An antibody Fv against conger eel galectin

A methionine on a strand of the galectin from Conger conger lies at the centre of this site, with a tyrosine on the neighbouring strand. All structures and outcomes here come from a prediction model and may not reflect real binding.

Target sequence: MTVEFKNMSFKSGMELKVTGSPNKNASRFVIEVRESDENIALHFTPTFCGVIIMNSMKDGVWGEEVRSSHFPYQCLQEFVVTITFTDTAFYINLHDGHMLEFPNRLQKMRYDFIKIFDDVKVNGMDMK

Starting Fv, numbered sequentially along each chain: VH: QVQLVQSGGEVKKPGASVKVSCKASGYTFTKRILSWVRQAPGQGLEWMGWIFALLGFTNYEQKFQGRVTMTTDTSTGTAYMELRSLTSDDTAVYYCARSKESKDTVSILHEFDVWGQGTTVTVSS VL: DIQLTQSPDSLAVSLGERATINCKSSQSLLDFVKGKNKLAWYQQKPGQPPKLLIYWASTRASGVPDRFSGSGSGTDFTLTISSLQAEDVAVYYCQQYYSGPYTFGGGTKVDIK

That methionine is Met99 and the tyrosine is Tyr91. CDR-H2 covers both, CDR-H3 makes backbone hydrogen bonds with the target's Met99 and Glu101, and CDR-L1 sits by the target's Ser69.

1. Heavy-chain p.Asn59Lys replaces a CDR-H2 residue resting against the target's Gly97. Honestly, the mutant looks like a step backward in the prediction. Lysine only grazes the target's Asp96 and Gly97, and heavy-chain Ser107 loses its hydrogen bond to the target's His98. The long, charged side chain may settle poorly here.

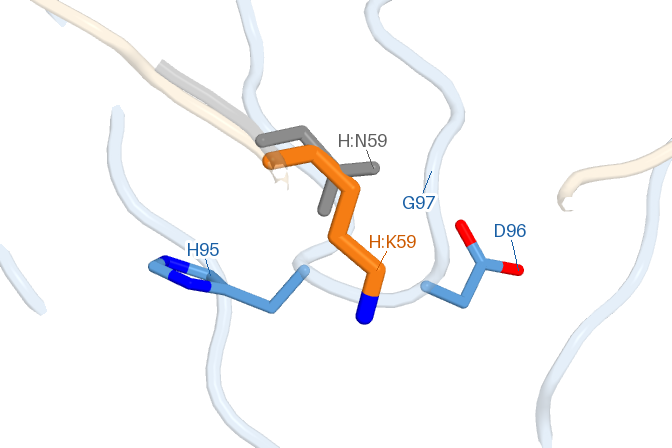
Heavy-chain p.Asn59Lys near the target's Asp96 and Gly97, with the old side chain gray, the new one orange and target residues blue. Dashes in these pictures mark polar contacts in a single prediction; a bond that most other predictions lack is treated as absent in the text.

2. Heavy-chain p.Phe52Arg changes the CDR-H2 ring lying against the target's Tyr91 and Met99. The binder bearing it is predicted to underperform the best design so far by a wide margin. The model cannot place it reliably; a charge probably suits this nonpolar patch badly.

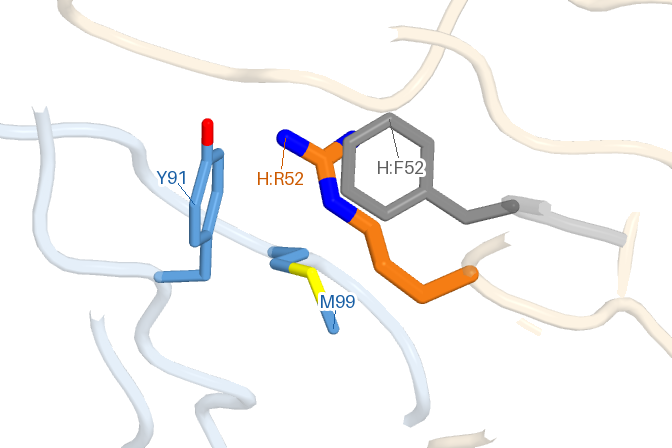
Heavy-chain p.Phe52Arg with the target's Tyr91 and Met99.

3. Heavy-chain p.Phe52Tyr adds a hydroxyl to that same ring. The computed outcome for engagement of the target is a large loss. The pose is again uncertain, leaving no contacts to explain why so small a change costs so much in this background.

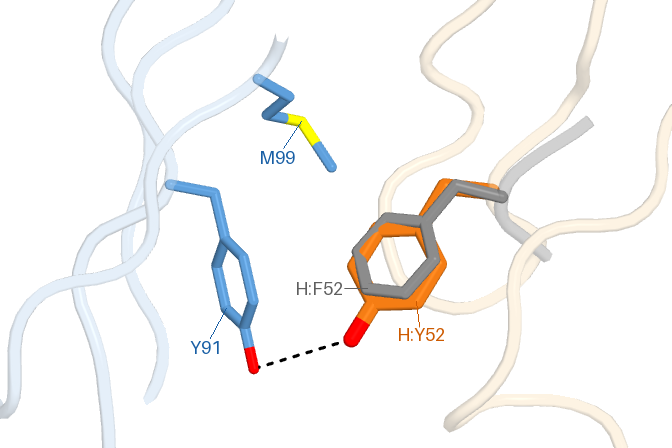
Heavy-chain p.Phe52Tyr with the target's Tyr91 and Met99.

4. Light-chain p.Gly100Glu adds a side chain where CDR-L3 brushes the target's Asp96, Gly97 and His98. Assessed in the model, this binder falls far below the best design so far. No dependable pose emerges. Glutamate might crowd the target's loop or repel its Asp96.

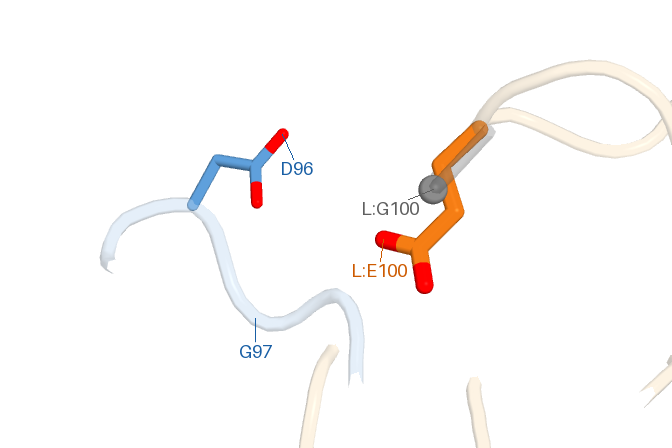
Light-chain p.Gly100Glu with the target's Asp96 and Gly97.

5. Heavy-chain p.Ser107Thr alters the CDR-H3 serine that hydrogen-bonds to the target's His98. The mutant looks like a setback in the prediction. Threonine loses that bond and only skims its surroundings, although heavy-chain Ile33 now meets the target's Met99. Branching may turn the hydroxyl away.

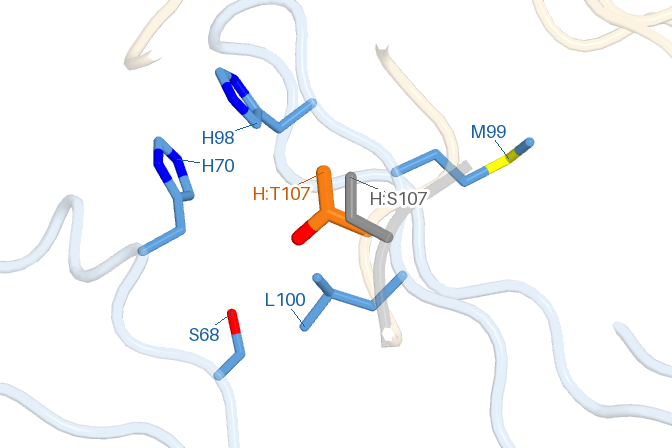
Heavy-chain p.Ser107Thr with the target's Ser68, His98, Met99 and Leu100.

6. Light-chain p.Val33Asp replaces a CDR-L1 valine nestled against the target's Arg67, Ser68 and Ser69. The binder bearing it is expected to do far worse than the best design so far. Aspartate hydrogen-bonds to the Ser69 backbone, but valine's packing is gone, and light-chain Phe32 also leaves Ser69. The polar bond apparently cannot repay that loss.

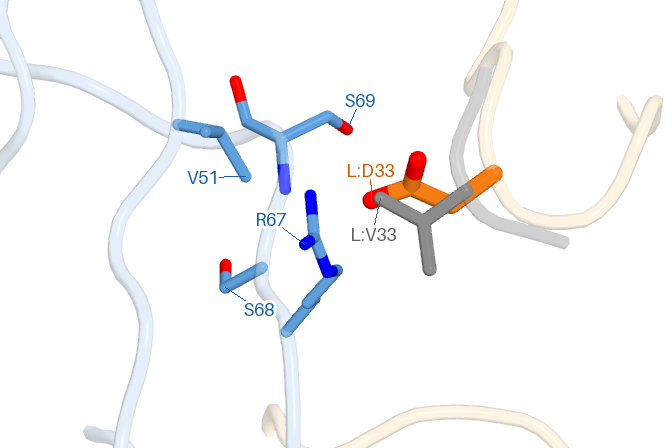
Light-chain p.Val33Asp with the target's Arg67, Ser68 and Ser69.

7. Heavy-chain p.Leu109Ser shrinks the CDR-H3 leucine that leans on the target's His98. The predicted outcome for engagement is a large loss. The complex cannot be modelled with confidence; perhaps the loop needs nonpolar bulk here to hold its shape.

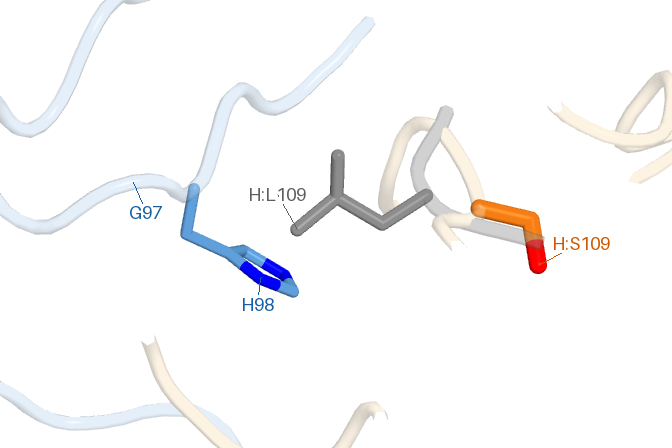
Heavy-chain p.Leu109Ser with the target's Gly97 and His98.

8. Heavy-chain p.Leu109Phe puts a ring in place of the same leucine. Assessed computationally, the binder performs like the best design so far, and leucine stays. Phenylalanine makes no lasting target contact, while light-chain Tyr102 gains a hydrogen bond to the target's Gly97 backbone. Bulk seems to matter more here than touching His98.

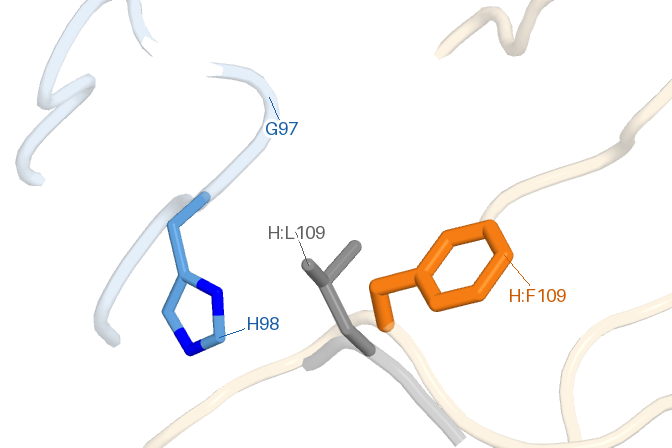
Heavy-chain p.Leu109Phe with the target's Gly97 and His98.

9. Heavy-chain p.Val106Pro changes a CDR-H3 residue that lies along the target's Val66, Arg67 and Ser68 and shares a backbone hydrogen bond with its Glu101. The mutant looks like an improvement in the model and is carried forward. Proline keeps all these contacts and reaches the target's Met54. Its ring may also stiffen the loop in a useful shape.

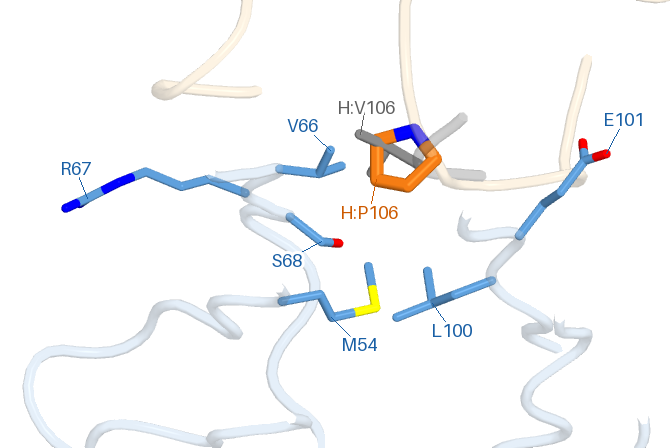
Heavy-chain p.Val106Pro with the target's Met54, Val66, Arg67, Ser68 and Glu101.

10. Heavy-chain p.Phe57Trp enlarges a CDR-H2 ring spanning the target's Glu15, Thr82, Thr84, Asn93 and Met99. The binder bearing it is predicted to far outperform the best design so far, and is kept. Tryptophan extends to the target's Tyr91 and Ile92 and hydrogen-bonds to Glu15. Light-chain Tyr102 bonds to the target's Gly97 backbone, while heavy-chain Trp50 loses its packing there. Indole likely suits this broad surface by offering both area and an NH donor.

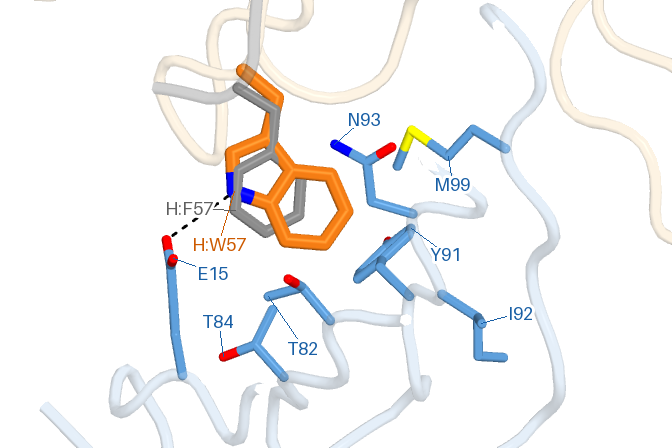
Heavy-chain p.Phe57Trp with the target's Glu15, Thr84, Tyr91, Ile92, Asn93 and Met99.

11. Heavy-chain p.Ser107Asp/p.Ile108Phe/p.Phe112Tyr reworks CDR-H3. Ser107 bonds to the target's His98, Ile108 touches its Tyr91 and Met99, and Phe112 has no stable target contact. The computed outcome is an improvement, and all three replacements are carried forward. Asp107 hydrogen-bonds to the target's Ser68 as well as His98. Phe108 keeps the backbone bond to Met99 and spreads onto Leu100 and Glu101, while Tyr112 makes no lasting contact. Heavy-chain Trp50 regains its packing against the target's Gly97. The added bonding and coverage may both help, but no replacement can be credited alone.

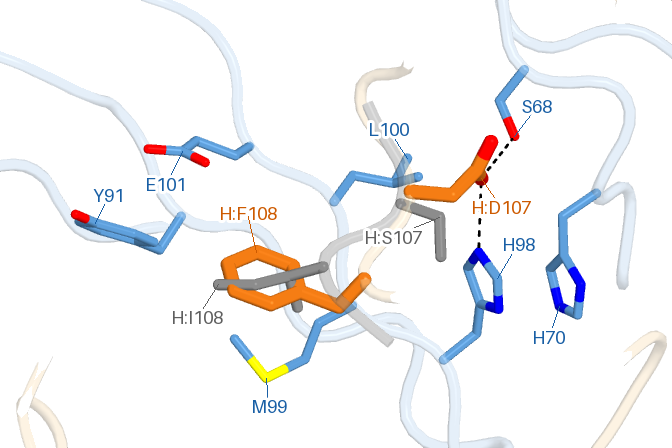
Heavy-chain p.Ser107Asp/p.Ile108Phe with the target's Ser68, Tyr91, His98, Met99, Leu100 and Glu101.

12. This step joins heavy-chain p.Phe52Tyr with light-chain p.Phe32Val/p.Lys38Met. Phe52 touches the target's Tyr91 and Met99, Phe32 covers its Val51 and Ser69, and Lys38 grazes its His98. Assessed in the model, the binder matches the best design so far and is not kept. Tyr52 preserves the ring's contacts, Val32 only brushes Ser69, and Met38 has no stable contact. Light-chain Val33 picks up the target's Val51, and heavy-chain Asp107 its Leu100. Given step 3, tolerance of tyrosine seems to depend on the other replacements present.

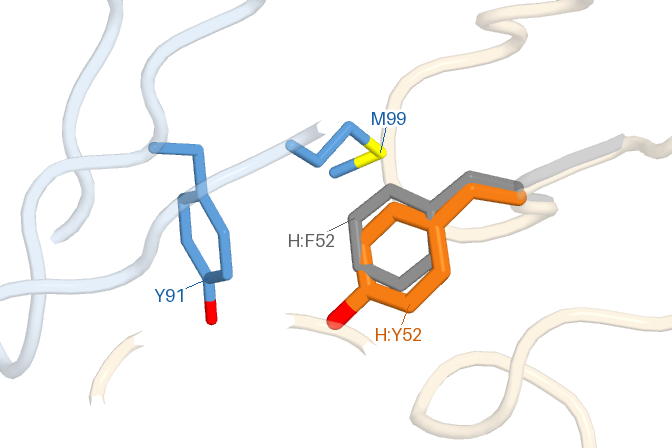
Heavy-chain p.Phe52Tyr with the target's Tyr91 and Met99.

13. Heavy-chain p.Phe52Asp swaps the ring against the target's Tyr91 and Met99 for a short acid. The mutant looks like a long step backward in the prediction. Aspartate finds no consistent partner and the Fv adopts a different pose. As with arginine, charge seems a poor substitute for aromatic packing.

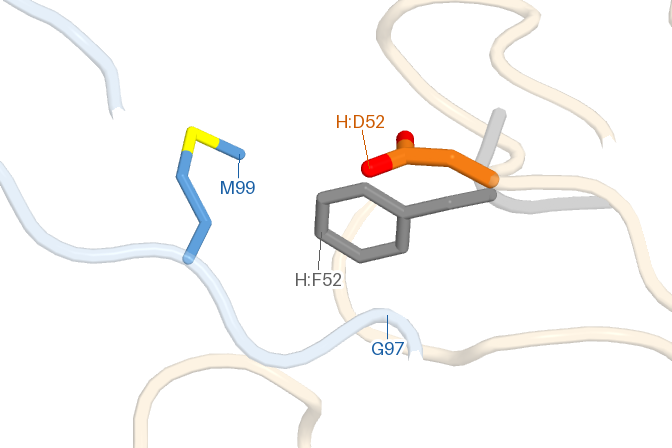
Heavy-chain p.Phe52Asp with the target's Gly97 and Met99, the old binder laid onto the new pose.

14. Heavy-chain p.Asn59Gln lengthens the amide beside the target's Gly97. The binder bearing it is expected to perform like the best design so far, so asparagine remains. Glutamine keeps the contact, and heavy-chain Asp107 meets the target's Leu100. A neutral amide of either length appears to fit.

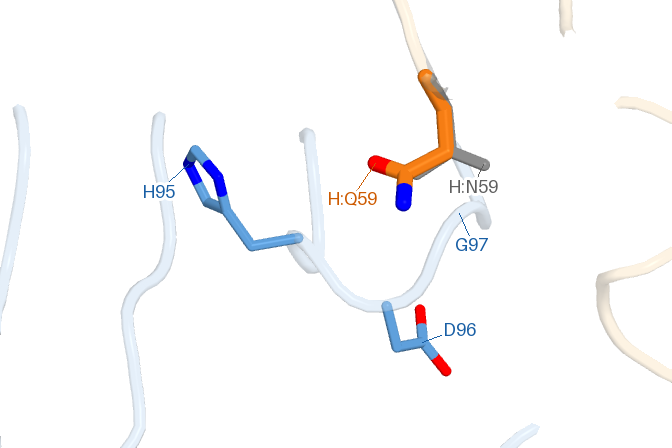
Heavy-chain p.Asn59Gln with the target's Asp96 and Gly97.

15. Light-chain p.Ser99Lys replaces a CDR-L3 serine in glancing contact with the target's His70. The predicted outcome for engagement is essentially no change, and serine stays. Lysine holds no target contact, which suggests a peripheral position.

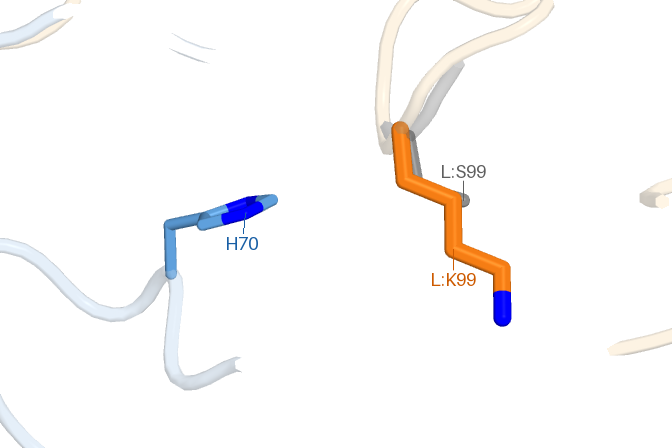
Light-chain p.Ser99Lys with the target's His70.

The best design overall comes from step 11 and carries heavy-chain p.Phe57Trp/p.Val106Pro/p.Ser107Asp/p.Ile108Phe/p.Phe112Tyr. It is predicted to be far better than the start, with a confidently modelled interface.

Final sequence: VH: QVQLVQSGGEVKKPGASVKVSCKASGYTFTKRILSWVRQAPGQGLEWMGWIFALLGWTNYEQKFQGRVTMTTDTSTGTAYMELRSLTSDDTAVYYCARSKESKDTPDFLHEYDVWGQGTTVTVSS VL: DIQLTQSPDSLAVSLGERATINCKSSQSLLDFVKGKNKLAWYQQKPGQPPKLLIYWASTRASGVPDRFSGSGSGTDFTLTISSLQAEDVAVYYCQQYYSGPYTFGGGTKVDIK

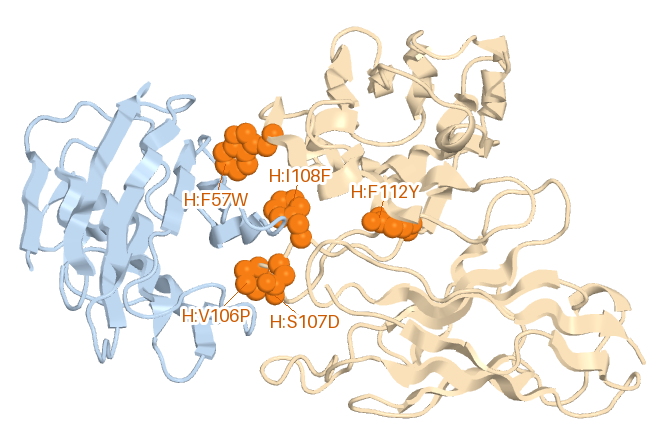
The final complex, with the target pale blue, the binder pale orange and side chains that differ from the start as orange spheres.

For this target, the predictions favor aromatic cover over Tyr91 and Met99: phenylalanine at heavy-chain 52 and, above all, tryptophan at heavy-chain 57, which also bonds to the target's Glu15. In CDR-H3 they favor proline at 106, preserved backbone bonds to the target's Met99 and Glu101, and nonpolar bulk at 109. Aspartate at 107 and phenylalanine at 108 are supported only jointly, alongside tyrosine at 112. Beside the target's Gly97, they favor a neutral amide at heavy-chain 59 and glycine at light-chain 100, while valine suits light-chain 33.

They argue against charge at heavy-chain 52 and acids at light-chain 33 or 100, and against lysine at 59, threonine at 107 and serine at 109 in the heavy chain. Tyrosine at heavy-chain 52 is a risk that appears to depend on context.